Mutational analysis of a minibinder against a RelE/ParE family toxin

The starting design is an 82-residue minibinder modelled against a bacterial RelE/ParE family toxin from a type II toxin-antitoxin system. Its second β-strand pairs edge to edge with a strand of the toxin, while the face of its sheet rests against the toxin's helices. All structures and outcomes described here are computed, not measured, and real binding may differ.

Target sequence: MTYRVEVSRSAARAFERAPKADRLRLERAVDALSKNPRPPGKLVKAIQGSKDAFLRMRVGNCRLTYEVDDTNRMVLILGIIHRKDLEEWLRQRH

Starting design: MLTFRFMLLAERPSGRWRVVFLERREFKDLKAAKRELERRAFEYIKEFKKEGATEFVIYATDEKTGETWKKKIDEEDIKRIQ

Backbone model:
């Protein structure tokens, strides 16, 4: 059973600018999320303390932020952010 | 023999991108990979055009090197398809 995946405009631009090594990892991550948006282990963390509840996945030097809509079986990728920029990104989404 | 990961995106009316497919394919060279990717993308254009998609983006990434080829398919390109 697979989920549909949509990507925000900003996340698509970030994918295009990512280093070659991270692009392959990001493609694999997108494929994995379509099959299981909540994989076990420490790769995925729920983001707390913000207005919206969403998830963050570690992907090389990047963090992939996304929401899951189980009713429509959809994953919305909100951002692809370098690990050093994640806190600023989160602040801007308040 | 080259191994590529293909990702096709279709623009949604919302301005977001729908990931139409991801697949791993082997080809003898890059030219063969690009041709097959374009052919496969056109199989989906008819369906997603009905949902309002006007633009598609194809990424083909060499699995060994990470080199990525990108192709946009816009409304003019779509008009040339019968």

Binder Trp17 and Val19 form backbone hydrogen bonds with target Val7 and Val5, respectively. On the sheet face, binder Met7 and Tyr59 lie against target Phe15, and binder Leu22 against target Val30 and Asp31. Salt bridges link binder Arg5, Arg12, Glu63 and Lys70 to target Asp31, Glu6, Arg28 and Glu16, in that order. Each candidate is made from the best design so far.

The first candidate combines Arg12Tyr, Glu63Ile and Thr68Tyr, and the predicted outcome is a large decline in binding. The original residues provide salt bridges to target Glu6 and Arg28 and a hydrogen bond to target Arg23. The candidate cannot be placed reliably, so its new contacts are unknown. Uncharged replacements cannot keep the salt bridges, a plausible cost, but no single mutation can be blamed.

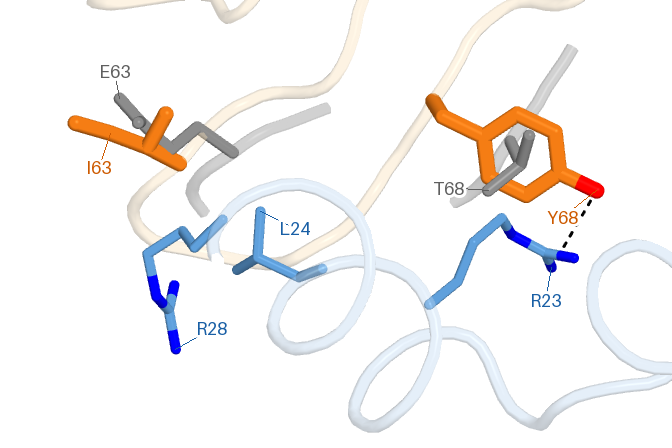
Thr68Tyr and Glu63Ile near target Arg23, Leu24 and Arg28, with old side chains in gray, new ones in orange and target residues in blue. Dashes in these pictures mark polar contacts in a single prediction; the description keeps to bonds found in a majority of the models.

Following Gly66Asp, the target is expected to be bound less well than by the starting design. Binder Gly66, in the fourth strand, only grazes target Lys20 and Arg23. An aspartate might seem suited to these basic neighbours, but no dependable pose emerges, and the contacts do not explain the decline.

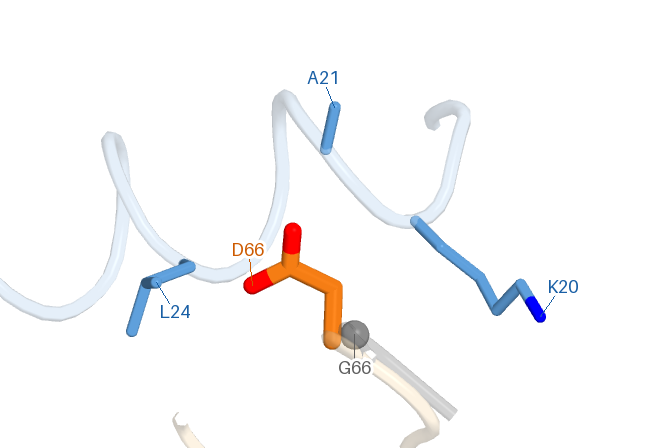
Gly66Asp beside target Lys20, Ala21 and Leu24.

After Gly15Tyr and Val19Arg, predicted affinity is reduced. Binder Gly15 lightly touches target Arg9, while Val19 both pairs with and packs against target Val5. The new arrangement is uncertain. Valine favors β-structure, and a long, charged arginine may fit this nonpolar contact poorly, although losing the flexible glycine could also matter.

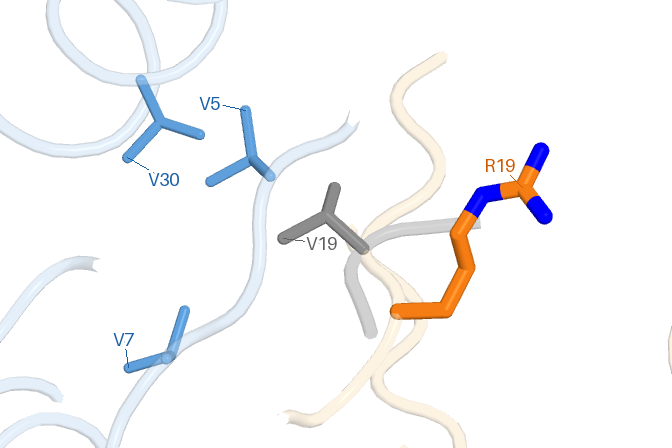
Val19Arg, laid onto the earlier design's pose, with target Val5, Val7 and Val30.

Incorporating Leu22Met, Thr61Ala and Gly66Ala is predicted to reduce affinity. Beforehand, binder Leu22 contacts target Val30 and Asp31, and binder Thr61 rests on target Leu24 and hydrogen-bonds to target Glu27. Ala61 lacks the hydroxyl for that bond, which may contribute, but the pose is unresolved and the three effects cannot be separated.

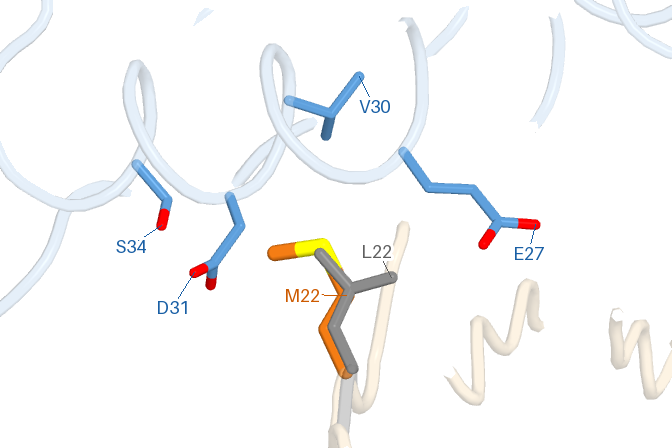
Leu22Met near target Glu27, Val30, Asp31 and Ser34.

Next to the starting design, the candidate with Gly15Pro and Arg18Glu is computed to bind worse. Binder Arg18 lies against target Arg4 and Glu6, so reversing its charge could trade repulsion from the first for repulsion from the second. Proline at position 15 may also strain the pairing strand. Without a trustworthy pose, both explanations are tentative, and the starting design remains the best so far.

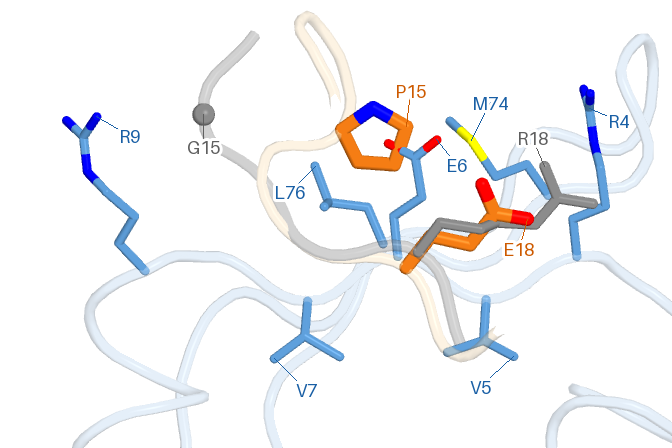
Arg18Glu and Gly15Pro, laid onto the earlier design's pose, with target residues including Arg4, Glu6 and Arg9.

With Trp17Tyr and Gly66Ala in place, the target is predicted to be engaged far better. Binder Tyr17 keeps the backbone bond to target Val7 and adds packing against target Ala12. The methyl group of Ala66 reaches target Lys20 and Leu24, where glycine offered almost no contact, although binder Thr68 loses its hydrogen bond to target Arg23. Closer nonpolar packing probably underlies the gain, but neither mutation is tested alone, and Gly66Ala also appeared in an unfavorable combination. Both are carried forward.

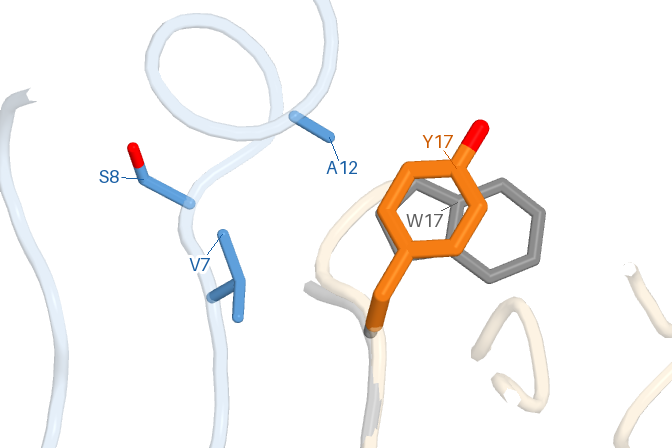
Trp17Tyr beside target Val7, Ser8 and Ala12.

The next candidate introduces Met7Phe, Leu22Asn and Lys70Ile, and the modelled outcome is an improvement in binding. Binder Phe7 retains contact with target Phe15 and Glu27 and extends to Val30. Binder Asn22 gives up that valine but stays against target Asp31 and hydrogen-bonds to the backbone of target Glu27. Ile70 makes no lasting contact, and the salt bridge to target Glu16 passes to binder Lys72. Binder Tyr59 loses its hydrogen bond to that glutamate and gains packing against target Arg23. The aromatic ring and the new amide bond may both help, and all three mutations are kept.

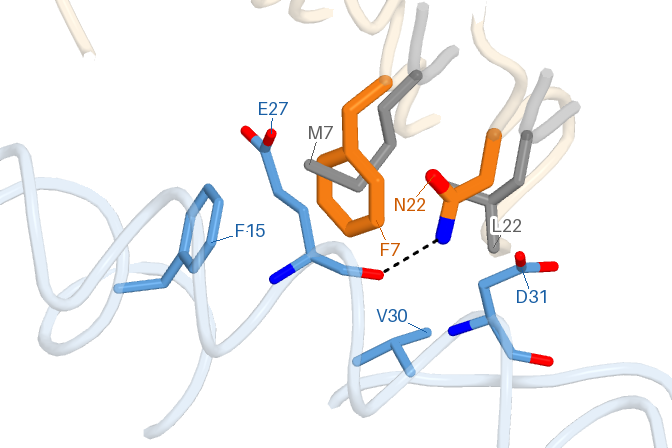
Leu22Asn and Met7Phe with target Phe15, Glu27, Val30 and Asp31.

Following Thr68Ser, the target is expected to be bound about as well as by the best design so far. Binder Thr68 now only brushes target Lys20 and Arg23, whereas serine hydrogen-bonds to the arginine. Such a bond may be worth little when it competes with water. The mutation is not adopted.

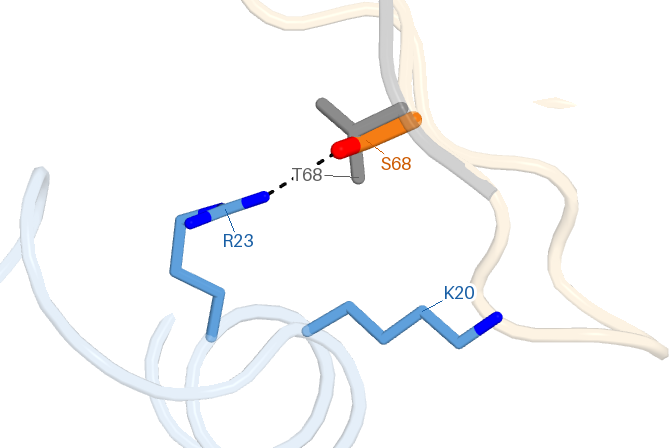
Thr68Ser near target Lys20 and Arg23.

After Glu67Asp, computed affinity is essentially unchanged. Either acid forms a salt bridge with target Lys20, suggesting that side-chain length matters little here. Elsewhere, binder Thr68 regains its bond to target Arg23, and binder Asn22 loses its packing against target Asp31. The binder retains Glu67.

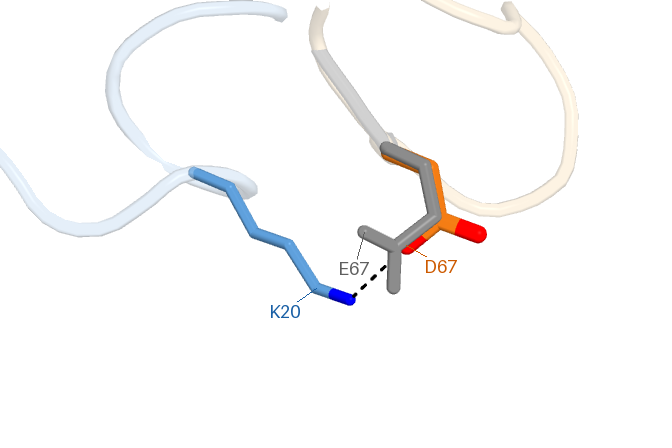
Glu67Asp beside target Lys20.

Incorporating Arg35Glu and Thr68Ser is not predicted to alter affinity appreciably. Position 35, in the binder's helix, has no persistent target contact with either charge. Ser68 again bonds to target Arg23 without evident benefit, and neither mutation is kept.

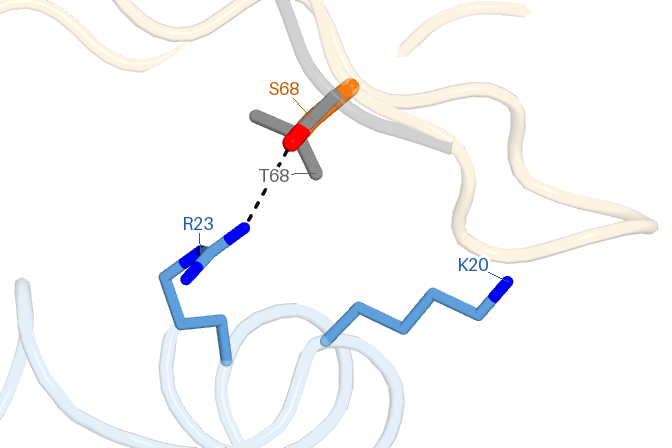
Thr68Ser with target Lys20 and Arg23.

Next to the best design so far, the Tyr17Leu candidate is predicted to bind better. Leucine preserves the backbone bond to target Val7 and the packing against Ala12, while dropping the tyrosine's contact with target Arg9. Binder Arg16 gains contact with target Glu6, binder Arg18 is no longer close to the like-charged target Arg4, and binder Phe7 loses touch with target Val30. Leucine may cover the small alanine while letting the paired strands settle more comfortably. This candidate becomes the best design so far.

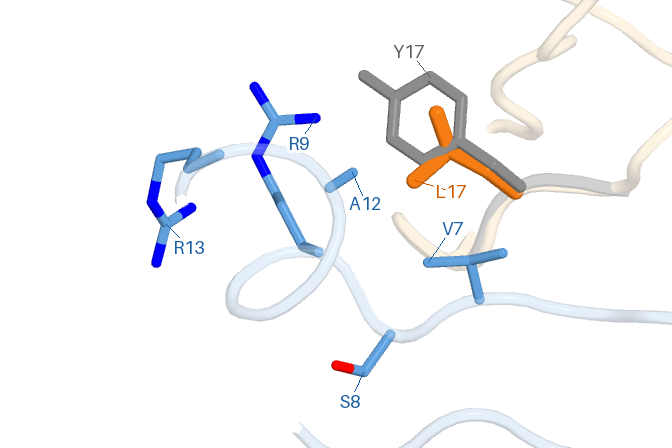
Tyr17Leu among target Val7, Ser8, Arg9, Ala12 and Arg13.

With Arg12Lys, Gly15Glu and Val19Glu in place, modelled engagement of the target is far worse. The original residues bridge to target Glu6, skim Arg9 and pair with Val5, respectively, and the candidate has no reliable placement. As with the earlier arginine, a charge at binder position 19 may be unwelcome against the target valine, though accompanying mutations again obscure the cause.

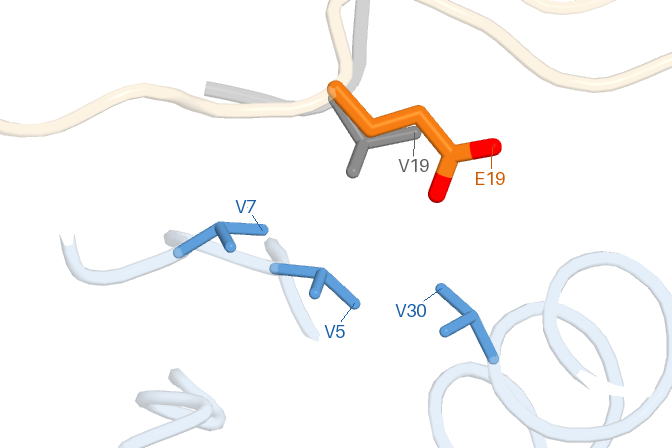
Val19Glu, laid onto the earlier design's pose, with target Val5, Val7 and Val30.

Another candidate pairs Leu17Met with Asn22Leu, and the predicted result is a steep decline in binding. Binder Met17 maintains strand pairing but leaves target Ala12. Binder Leu22 still touches target Asp31, yet its side chain cannot hydrogen-bond to the backbone of target Glu27. Binder Arg18 also returns to the vicinity of target Arg4. Each change could contribute, and the candidate is set aside.

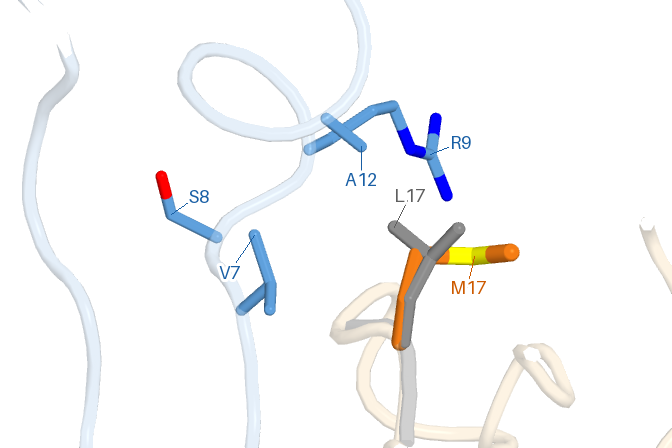
Leu17Met near target Val7, Ser8, Arg9 and Ala12.

Following Leu17Val and Glu63Trp, the target is expected to be bound much less well than by the best design so far. Binder Glu63, in a loop, holds target Arg28 through a salt bridge and a backbone hydrogen bond. Tryptophan removes the charge, and valine at position 17 may be too short to reach target Ala12, but the pose is too uncertain to confirm either explanation.

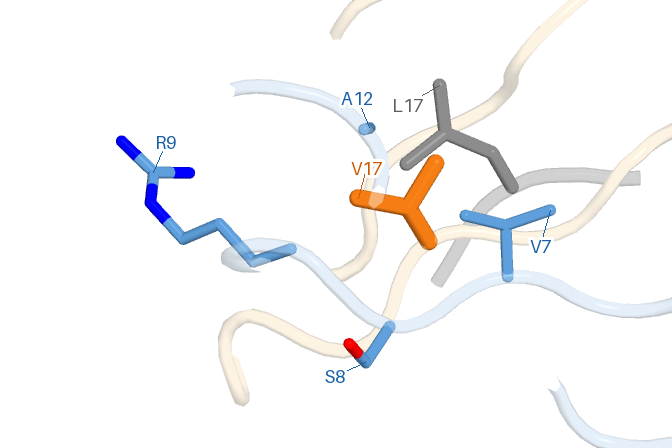
Leu17Val near target Val7, Ser8, Arg9 and Ala12.

After Asn22Tyr, predicted affinity is sharply reduced. The tyrosine lies against target Glu27 and Asp31 but does not reproduce the asparagine's bond to the target backbone. Binder Arg5 loses its salt bridge to target Asp31, and binder Phe7 exchanges contact with target Phe15 for Val30. The bulky ring appears to disturb its neighbours as well as removing a polar anchor, so Asn22 stays.

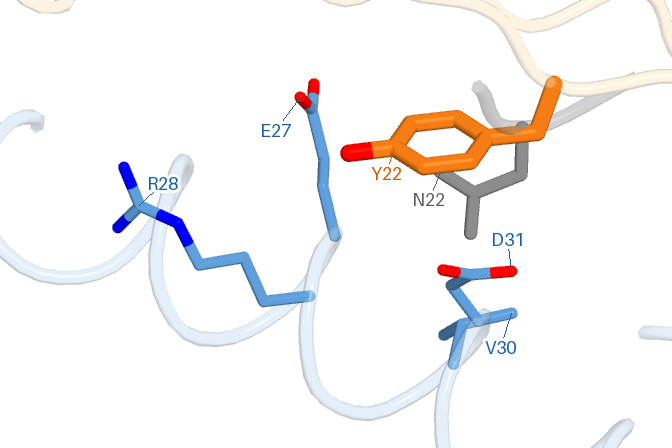
Asn22Tyr with target Glu27, Arg28, Val30 and Asp31.

Incorporating Leu17Met alone is computed to lower affinity. The backbone bond to target Val7 again survives while contact with Ala12 disappears. Binder Arg18 gains a salt bridge to target Glu6 but also approaches target Arg4. Flexible methionine seems to fill this site less well than leucine, which is retained. The decline is milder than when Asn22Leu is also present, suggesting that leucine at position 22 carries a cost of its own.

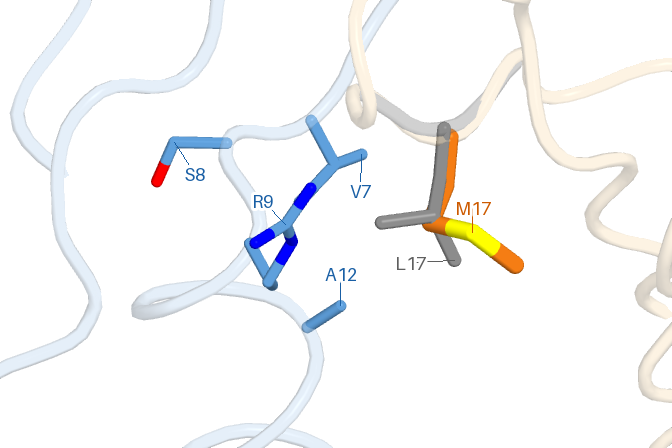
Leu17Met beside target Val7, Ser8, Arg9 and Ala12.

Next to the best design so far, the candidate with Glu11Trp and Val19Ile is predicted to bind far worse. Binder Trp11 rests against target Arg9, where glutamate formed a salt bridge. Ile19 keeps its pairing and packing with target Val5 and also reaches Val7 and Val30, while binder Glu63 loses its backbone bond to target Arg28. The added packing may fail to repay the lost salt bridge, or the larger isoleucine may itself shift the sheet. Neither mutation is kept.

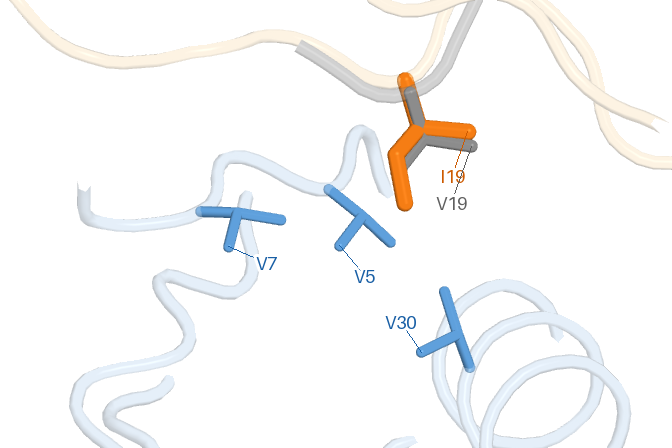
Val19Ile among target Val5, Val7 and Val30.

With Glu11Asp in place, the target is expected to be engaged far less well. The charge is conserved, but aspartate is one methylene shorter and hardly reaches target Arg9, so the salt bridge is lost. Although binder Gly15 gains a backbone bond to that arginine, binder Arg5 loses its bridge to target Asp31 and binder Leu17 leaves target Ala12. Reach appears to matter here in a way it does not at position 67, and Glu11 stays.

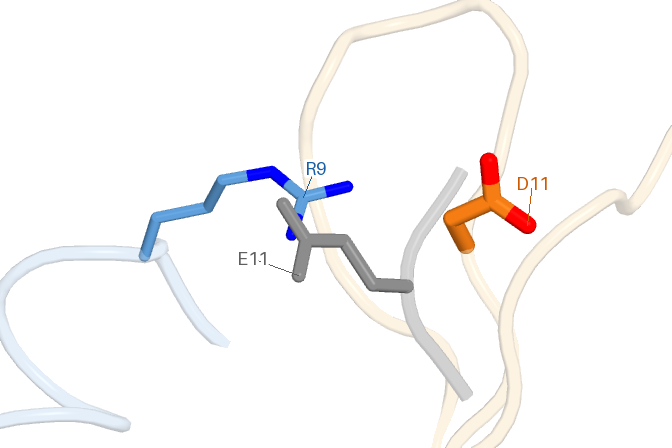
Glu11Asp beside target Arg9.

The mutation Glu63Thr is made to the binder, and the modelled outcome is a large decline in binding. Threonine touches target Leu24 but forms neither the salt bridge nor the backbone bond with target Arg28. Binder Leu17 and Asn22 also lose their packing against target Ala12 and Asp31. This single mutation suggests that the loop glutamate helps position the wider interface, consistent with the declines in candidates carrying isoleucine or tryptophan there.

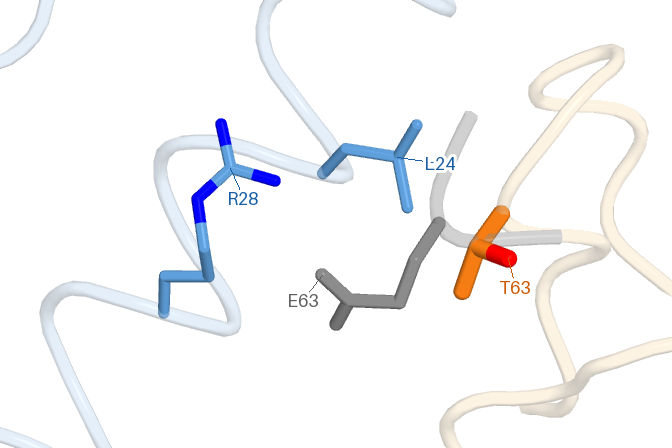
Glu63Thr near target Leu24 and Arg28.

The best design overall is the one obtained with Tyr17Leu. Relative to the start it carries Met7Phe, Trp17Leu, Leu22Asn, Gly66Ala and Lys70Ile, and it is predicted to bind far better, with a confidently modelled interface.

Final design: MLTFRFFLLAERPSGRLRVVFNERREFKDLKAAKRELERRAFEYIKEFKKEGATEFVIYATDEKTAETWIKKIDEEDIKRIQ

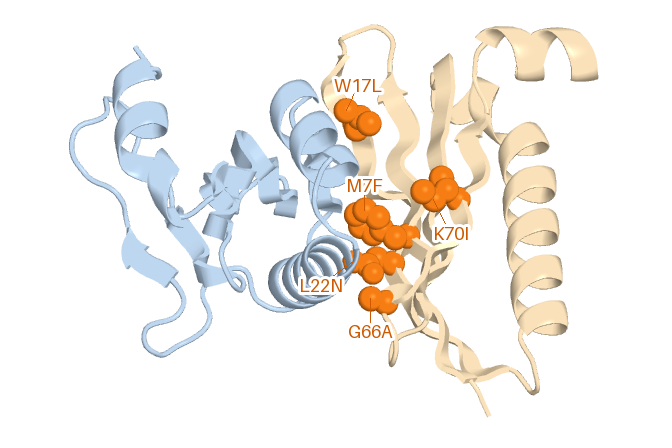
The final complex, with the target in pale blue, the binder in pale orange and side chains that differ from the start as orange spheres.

For this target, the predictions favor a binder strand that pairs with target Val5 and Val7, with valine at binder position 19 and leucine at 17 to cover target Ala12. Against the helices, the favored design sets Phe7, Leu9 and Tyr59 around target Phe15, Thr61 on target Leu24 and a small alanine at 66 against target Lys20, although these contributions are not isolated. At position 22, the predictions prefer an asparagine that bonds to the backbone of target Glu27 over leucine or tyrosine.

Around this core, the predictions favor complementary charges, especially glutamates at binder positions 11 and 63 that reach target Arg9 and Arg28. An acid of either length at 67 meets target Lys20, while binder Arg5 pairs with target Asp31, binder Arg12 and Arg16 with target Glu6, and binder Lys72 with target Glu16. The predictions argue against shortening Glu11, removing the charge at 63, adding bulk at 22 or placing methionine at 17, and, less certainly, against a charged residue at 19.